Target, ureidoglycolate lyase from Pseudomonadota: MTTVLATTPASGGTPVLHRLSIQPLTAEAFARFGDVIESAGHAPIQINHGMTERYHALAQVDTGGAEGHALINLFHALPYELPLRLEEMERHPLGSQAFVPLQETPFIVVVAAAGESVQPCDLQAFVTNGRQGVNYHRGIWHHSLIALQASARFIVVDRGGPGHNCDVVAIGDGCGVLLELPDAG

Starting binder, a 125-residue nanobody: QVQLQESGGGLVQPGGSLRLSCAASGFTFLIKAMGWFRQAPGKEREFVAASARKTGITNYADSVKGRFTISTDNAKNTVYLQMNSLNSGDTAVYYCAADLGHYGTSSDLDDYGYWGQGTQVTVSS

This is the structural model for those sequences.
Amino acid sequence: MTTVLATTPASGGTPVLHRLSIQPLTAEAFARFGDVIESAGHAPIQINHGMTERYHALAQVDTGGAEGHALINLFHALPYELPLRLEEMERHPLGSQAFVPLQETPFIVVVAAAGESVQPCDLQAFVTNGRQGVNYHRGIWHHSLIALQASARFIVVDRGGPGHNCDVVAIGDGCGVLLELPDAG
Amino acid sequence: QVQLQESGGGLVQPGGSLRLSCAASGFTFLIKAMGWFRQAPGKEREFVAASARKTGITNYADSVKGRFTISTDNAKNTVYLQMNSLNSGDTAVYYCAADLGHYGTSSDLDDYGYWGQGTQVTVSS
């Protein structure tokens, strides 16, 4: 949810600084942007003579066409402090991008539906419960990884291959948004 | 969201010098690196040089090291390519490129999201 906060301009009038509130991540709320990767709420398949529970097909890696292939990467992230000013969003037009934490570590996901531009009112922000990953579908606008804890580490699965695969746009006409925790209730 | 305009191309004799400029406009705060590529007739576009905006780190193709120098004027959102000791192999259309996606000074043209229209450099006696 995005709210509006005015700031003082250098000249001309009062610019508007939009506020973006963070909600808990759920598969239902995230469905139009991607997949939530978690075992909670899913029935596993018993395999290996009962020794292993498989949580099948929580996400599908999209590598586009025949010239794309999946990459497995490690990200070691430094934490952010809130409130955080966000100025840009990125997307991967040629494939999906999944982030899976290697330890219990909450992180923030900021997304907007596919399109040519991103306005502040298009944004939604979620915080994971620390045991959830996400898979951004192809072309979904998202902010780069926003980790909240020191030593946060992730497996990141995305597409390799020819072609330009990282578009970046300013939020609004450069006005950005202020990402903040919701009011304490 | 970003536009790039090259200038400074022309005709030069072997051994001569030429300086290219590329001015960026639009949402220039998105730019993480700027660079130069070139394309000779019948050949693929190839990397020449790049400079990271915040760090000033540079990368050069082996064929131009020691002869070409990339530099920036961040106040003008402009990158320059000083080309010295030019030879016939340097004849090409030179394109300015901008990387907004945090790739640094990549030599891979696929990492650059925005491109200028190009400026012709011709080295002939």

The site centres on a target strand running from Asp167 to Ala170. Around it lie the loop residues Pro162, Gly163, His164, Cys166, Asp173 and Gly174, and the acidic pair Glu87 and Glu88. The binder approaches mainly with its CDR1 and CDR3 loops. Residues are numbered sequentially along each chain, not by an antibody scheme.

Every structure and outcome here comes from a prediction model, and no binding has been measured.

## Trial 1: Positions 29, 57 and 104

The binder's Phe29, in CDR1, rests against target Glu87, Ala170 and Gly174. Ile57 in CDR2 and Gly104 in CDR3 make no lasting contact. Does Phe29→Ser/Ile57→Ala/Gly104→Glu enhance binding?

Prediction: No, binding is about the same, and the starting design stays.

None of the new residues holds onto the target, and binder Tyr103 loses its contact with target Cys166. The contacts do not explain why these losses cost so little.

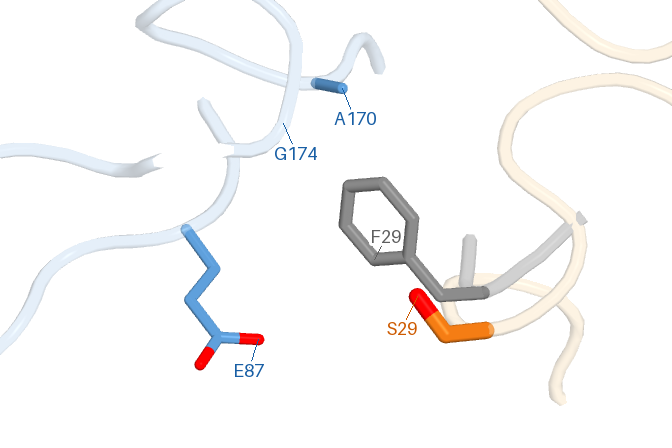
Phe29→Ser near Glu87, Ala170 and Gly174, with the old side chain gray, the new one orange and target residues blue. In every panel, a dashed line is a polar contact in that particular model; a bond that most other predictions lack is treated as absent in the text.

## Trial 2: Position 112

Binder Tyr112, in CDR3, only grazes target His164. Would the binder bind better or worse after Tyr112→Arg?

Prediction: Much worse. The edit is dropped.

The model cannot place the variant reliably. So light a contact hardly explains this; the aromatic ring may instead support the shape of CDR3.

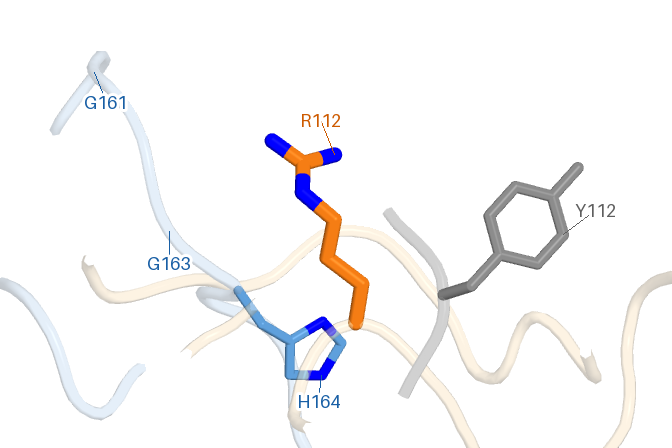
Tyr112→Arg, overlaid on the earlier pose, with target Gly161, Gly163 and His164.

## Trial 3: Position 30

Binder Leu30, in CDR1, nestles against target Glu88, Val169 and Ala170. Which binds more strongly, Leu30→Thr or the best design so far?

Prediction: The best design so far, by a wide margin.

No dependable binding arrangement emerges. Threonine is shorter, more polar and branched close to the backbone, so it probably cannot cover this largely nonpolar patch as leucine does.

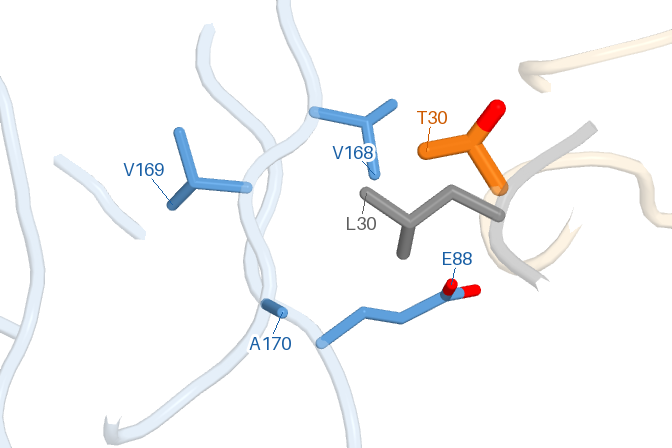
Leu30→Thr with target Glu88, Val168, Val169 and Ala170.

## Trial 4: Position 100

Binder Leu100, in CDR3, lies against target Val168. Is Leu100→Met expected to increase affinity?

Prediction: No; a large decrease is expected, and leucine stays.

The variant's position on the target is uncertain. Methionine is also hydrophobic, but unbranched and more flexible, which suggests that leucine's shape matters here.

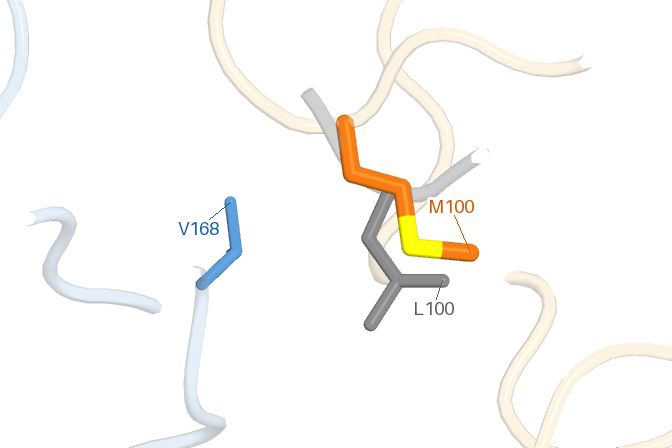
Leu100→Met with target Val168.

## Trial 5: Position 112

Binder Tyr112 sits at the edge of target His164. Does Tyr112→Asn enhance binding?

Prediction: No, it sharply reduces binding, and tyrosine stays.

Again the model finds no trustworthy complex. A long charged replacement and a short neutral one fare alike, so the likely cause is loss of the tyrosine itself.

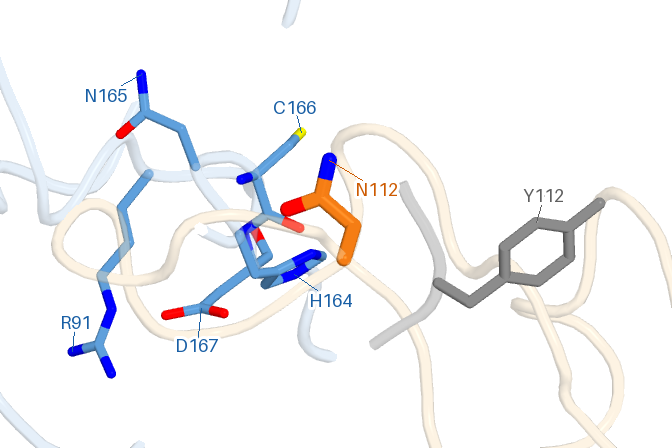
Tyr112→Asn, overlaid on the earlier pose, with target Arg91 and His164 through Asp167.

## Trial 6: Position 27

Binder Phe27, in CDR1, leans on target Ala170 and Asp173. Would the binder bind better or worse after Phe27→His?

Prediction: Better. This variant becomes the best design so far.

His27 keeps the Ala170 contact and adds a hydrogen bond to Asp173. The gain probably comes from retaining a flat ring while offering the carboxylate a hydrogen bond donor, which phenylalanine's side chain lacks.

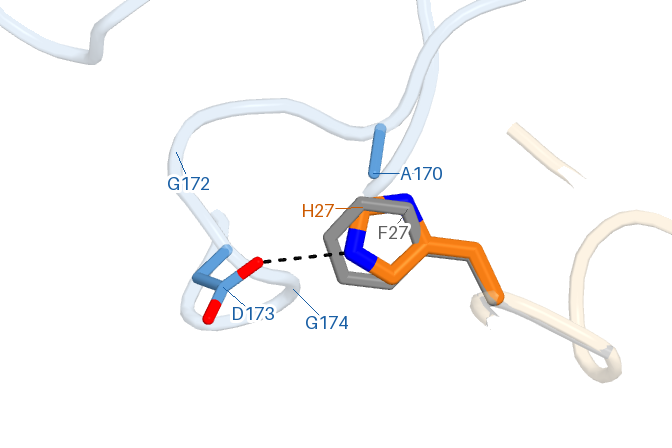
Phe27→His with target Ala170, Gly172, Asp173 and Gly174.

## Trial 7: Position 32

Binder Lys32, in CDR1, forms a salt bridge with target Glu88. How does Lys32→Asn rank against the best design so far?

Prediction: The variant binds less strongly, so lysine stays.

Short, uncharged Asn32 no longer engages the target. Binder Gln1 gains a hydrogen bond to the backbone of target Ala170, and binder Leu30 reaches target Val168, but these apparently do not make up for the lost charge pair.

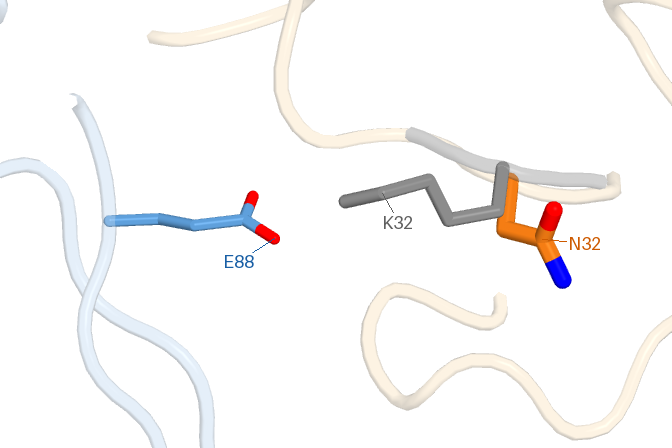
Lys32→Asn with target Glu88.

## Trial 8: Positions 100, 103 and 113

In CDR3, Leu100 meets target Val168, Tyr103 meets Cys166, and Gly113 brushes His164. Is Leu100→Gly/Tyr103→Pro/Gly113→Leu expected to increase affinity?

Prediction: No; a steep drop is expected, and all three edits are discarded.

The model does not settle on a complex. Losing Leu100 could be enough, given trial 4, but moving glycines and adding proline may also reshape the loop.

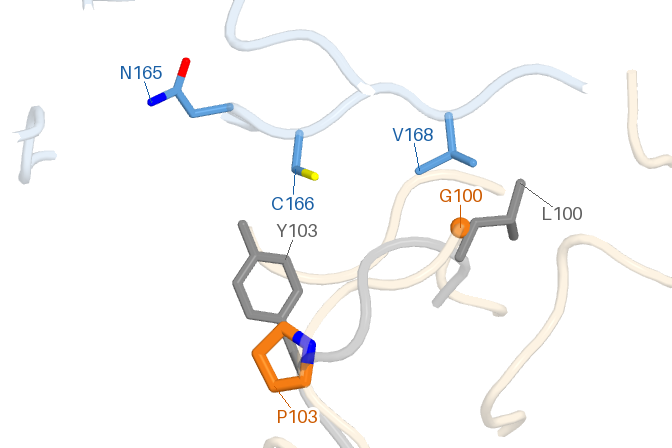
Leu100→Gly and Tyr103→Pro, overlaid on the earlier pose, with target Asn165, Cys166 and Val168.

## Trial 9: Positions 99, 107 and 113

Also in CDR3, Asp99 and Ser107 have no persistent target contact, while Gly113 just reaches target His164. Does Asp99→Asn/Ser107→Ala/Gly113→Asn enhance binding?

Prediction: Yes, it enhances binding. All three edits join His27 in the best design so far.

Asn113 lies against His164 and hydrogen-bonds both to it and to the backbone of Cys166. An amide can donate and accept hydrogen bonds, which suits this polar stretch. Asn99 and Ala107 stay off the target, although removing a negative charge could help near an acidic site. No edit is tested alone, so the credit belongs to the set.

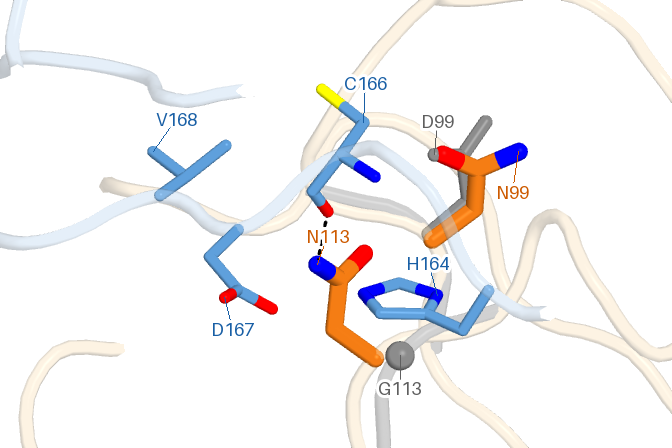
Gly113→Asn and Asp99→Asn with target His164, Cys166, Asp167 and Val168.

## Trial 10: Positions 30 and 114

Binder Leu30 covers target Glu88, Val169 and Ala170; Tyr114, in CDR3, has no regular partner on the target. Would the binder bind better or worse after Leu30→Arg/Tyr114→Val?

Prediction: Far worse. Neither edit is kept.

The variant cannot be placed with confidence. Arginine might seem a match for Glu88, but it would also put a charge against Val169 and Ala170. That reading agrees with trial 3, though Val114 may contribute.

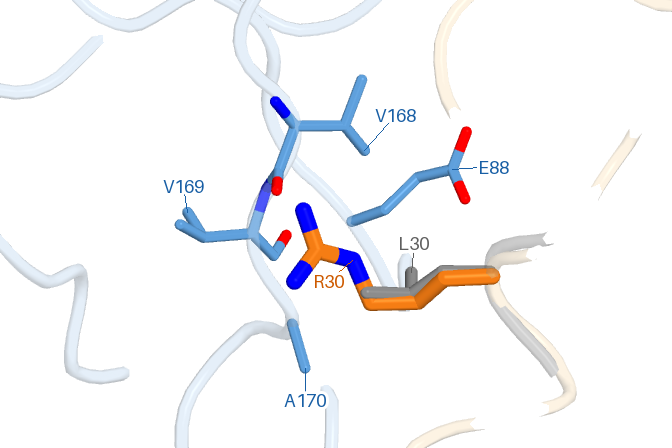
Leu30→Arg, overlaid on the earlier pose, with target Glu88, Val168, Val169 and Ala170.

## Trial 11: Positions 29 and 30

Binder Phe29 now touches target Ala170 and Gly174, beside Leu30 on Glu88, Val169 and Ala170. Which binds more strongly, Phe29→Arg/Leu30→Asn or the best design so far?

Prediction: The best design so far is much stronger and remains in place.

No convincing complex forms in the model. Both hydrophobic side chains around Ala170 become polar at once, and the loss of Leu30 may be sufficient by itself.

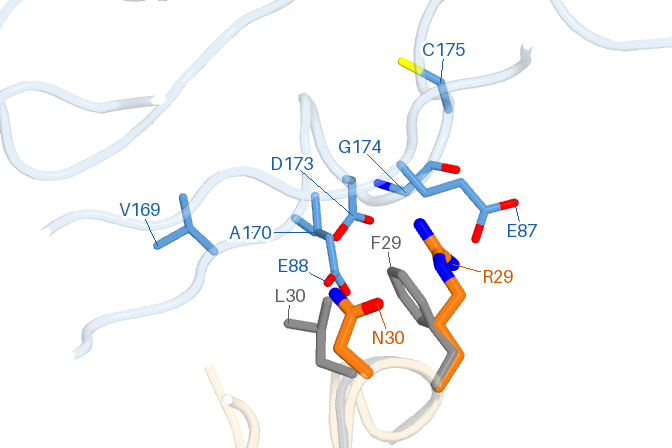
Phe29→Arg and Leu30→Asn, overlaid on the earlier pose, with target Glu87, Glu88, Val169, Ala170, Asp173 and Gly174.

## Trial 12: Positions 100 and 101

Binder Leu100 sits on target Val168, and its neighbour Gly101 skims Cys166 and Val168. Is Leu100→Gly/Gly101→Asn expected to increase affinity?

Prediction: No; a large decrease is expected, and the pair is set aside.

The binder's placement becomes unreliable. Glycine leaves no side chain to cover Val168, and Asn101 may crowd a close approach to the target.

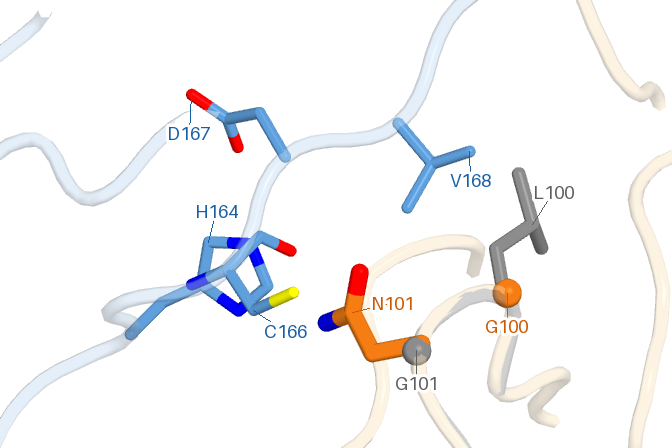
Leu100→Gly and Gly101→Asn, overlaid on the earlier pose, with target His164, Cys166, Asp167 and Val168.

## Trial 13: Position 29

Binder Phe29 rests on target Ala170 and Gly174. Does Phe29→His enhance binding?

Prediction: No, it reduces binding, so phenylalanine stays.

His29 only brushes Glu87, and binder His27 loses its hydrogen bond to target Asp173. Phe29 may help position that neighbour. This would fit the tolerance of serine in trial 1, which precedes His27, although other edits complicate that comparison.

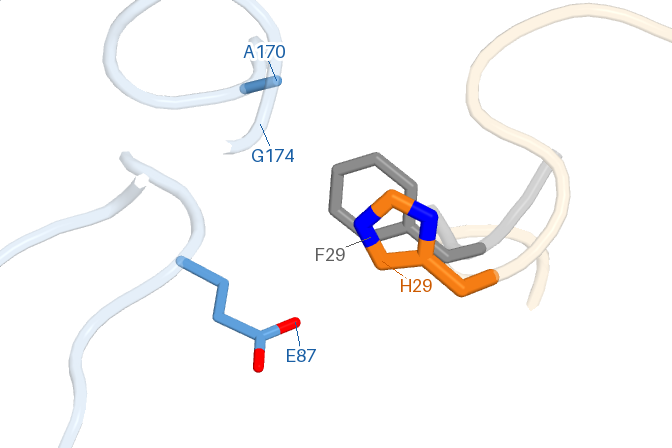
Phe29→His with target Glu87, Ala170 and Gly174.

## Trial 14: Positions 57 and 114

Neither Ile57 in CDR2 nor Tyr114 in CDR3 keeps in contact with the target. Would the binder bind better or worse after Ile57→Ala/Tyr114→Asn?

Prediction: Better. Both edits enter the best design so far.

The new residues also stay clear of the target, so contacts do not explain the gain. Ala57 also appears in the neutral trial 1, but neither edit is isolated.

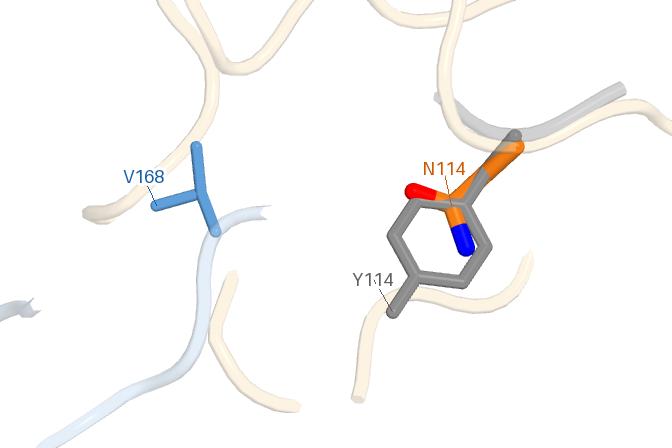
Tyr114→Asn with target Val168.

## Trial 15: Positions 111 and 113

In CDR3, Asp111 lightly touches target His164, while Asn113 lies against His164 and hydrogen-bonds to it and the Cys166 backbone. How does Asp111→Tyr/Asn113→Glu rank against the best design so far?

Prediction: The variant is far weaker and is not kept.

Its binding arrangement is unresolved. Glutamate lacks asparagine's side-chain donor and brings negative charge near target Asp167. The bulk of Tyr111 may also disturb the loop.

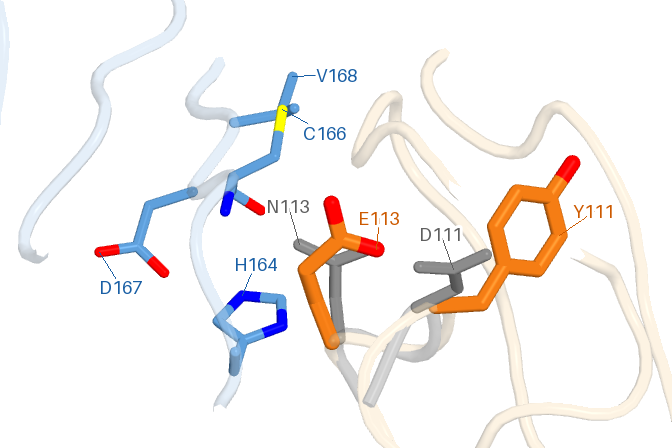
Asp111→Tyr and Asn113→Glu, overlaid on the earlier pose, with target His164, Cys166, Asp167 and Val168.

## Trial 16: Positions 29 and 111

Binder Phe29 here contacts target Glu87, Ala170 and Gly174, and Asp111 grazes His164. Is Phe29→Leu/Asp111→His expected to increase affinity?

Prediction: No; a major decrease is expected, and both edits are dropped.

Neither new residue maintains a contact. Binder His102 gains a hydrogen bond to target Glu90 and Tyr103 regains Cys166, but the bond from His27 to Asp173 disappears, as in trial 13. That again suggests a supporting role for Phe29, although His111 may share the blame.

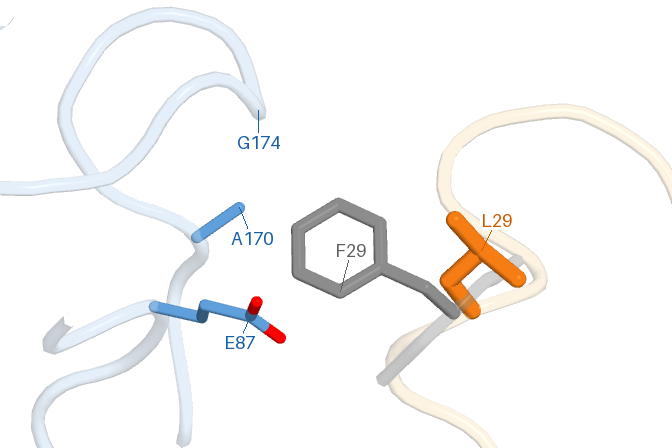
Phe29→Leu with target Glu87, Ala170 and Gly174.

## Trial 17: Positions 101, 112 and 113

Binder Gly101 skims target Cys166 and Val168, Tyr112 brushes His164, and Asn113 hydrogen-bonds to His164 and the Cys166 backbone. Does Gly101→Ile/Tyr112→His/Asn113→His enhance binding?

Prediction: No, it greatly reduces binding. The best design so far stands.

The model offers no reliable placement. Added bulk at 101, loss of Tyr112 and disruption of the Asn113 hydrogen bonds are all plausible causes.

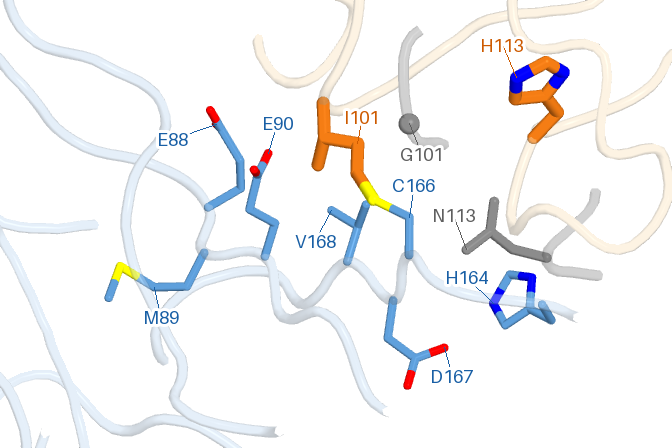
Gly101→Ile and Asn113→His with target Glu88 through Glu90, His164 and Cys166 through Val168.

## The best design overall

The design from trial 14 carries Phe27→His/Ile57→Ala/Asp99→Asn/Ser107→Ala/Gly113→Asn/Tyr114→Asn. It is predicted to bind far better than the starting design, with a confidently modelled interface.

Final sequence: QVQLQESGGGLVQPGGSLRLSCAASGHTFLIKAMGWFRQAPGKEREFVAASARKTGATNYADSVKGRFTISTDNAKNTVYLQMNSLNSGDTAVYYCAANLGHYGTSADLDDYNNWGQGTQVTVSS

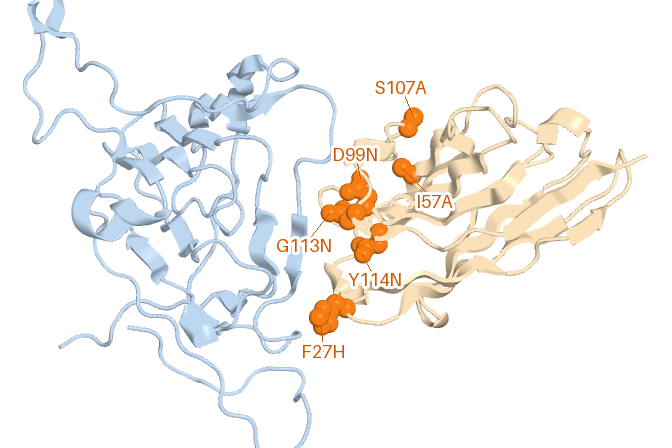
The final complex, with the target pale blue, the binder pale orange and side chains that differ from the start as orange spheres.

## What this target wants

The predictions favor a hydrophobic centre on the target strand, with binder Leu30 against Val169 and Ala170, and Leu100 against Val168. Leucine's shape appears to matter, since even methionine at 100 is poorly tolerated.

Around that centre, they favor matched polar partners: a ring that donates a hydrogen bond to target Asp173 at binder position 27, a positive side chain reaching Glu88 at 32, and a small amide for His164 and the Cys166 backbone at 113. Binder Asp110 hydrogen-bonds to the target at Gly163 and His164 in both the starting and final models, but is never varied. Phe29 looks worth keeping alongside His27.

The predictions argue against polar replacements for Leu30, removing the charge at 32, and replacing Tyr112 despite its faint contact. Changes to Gly101 or Asp111, and glutamate or histidine at 113, also look risky, though they are seen only in combination with other edits.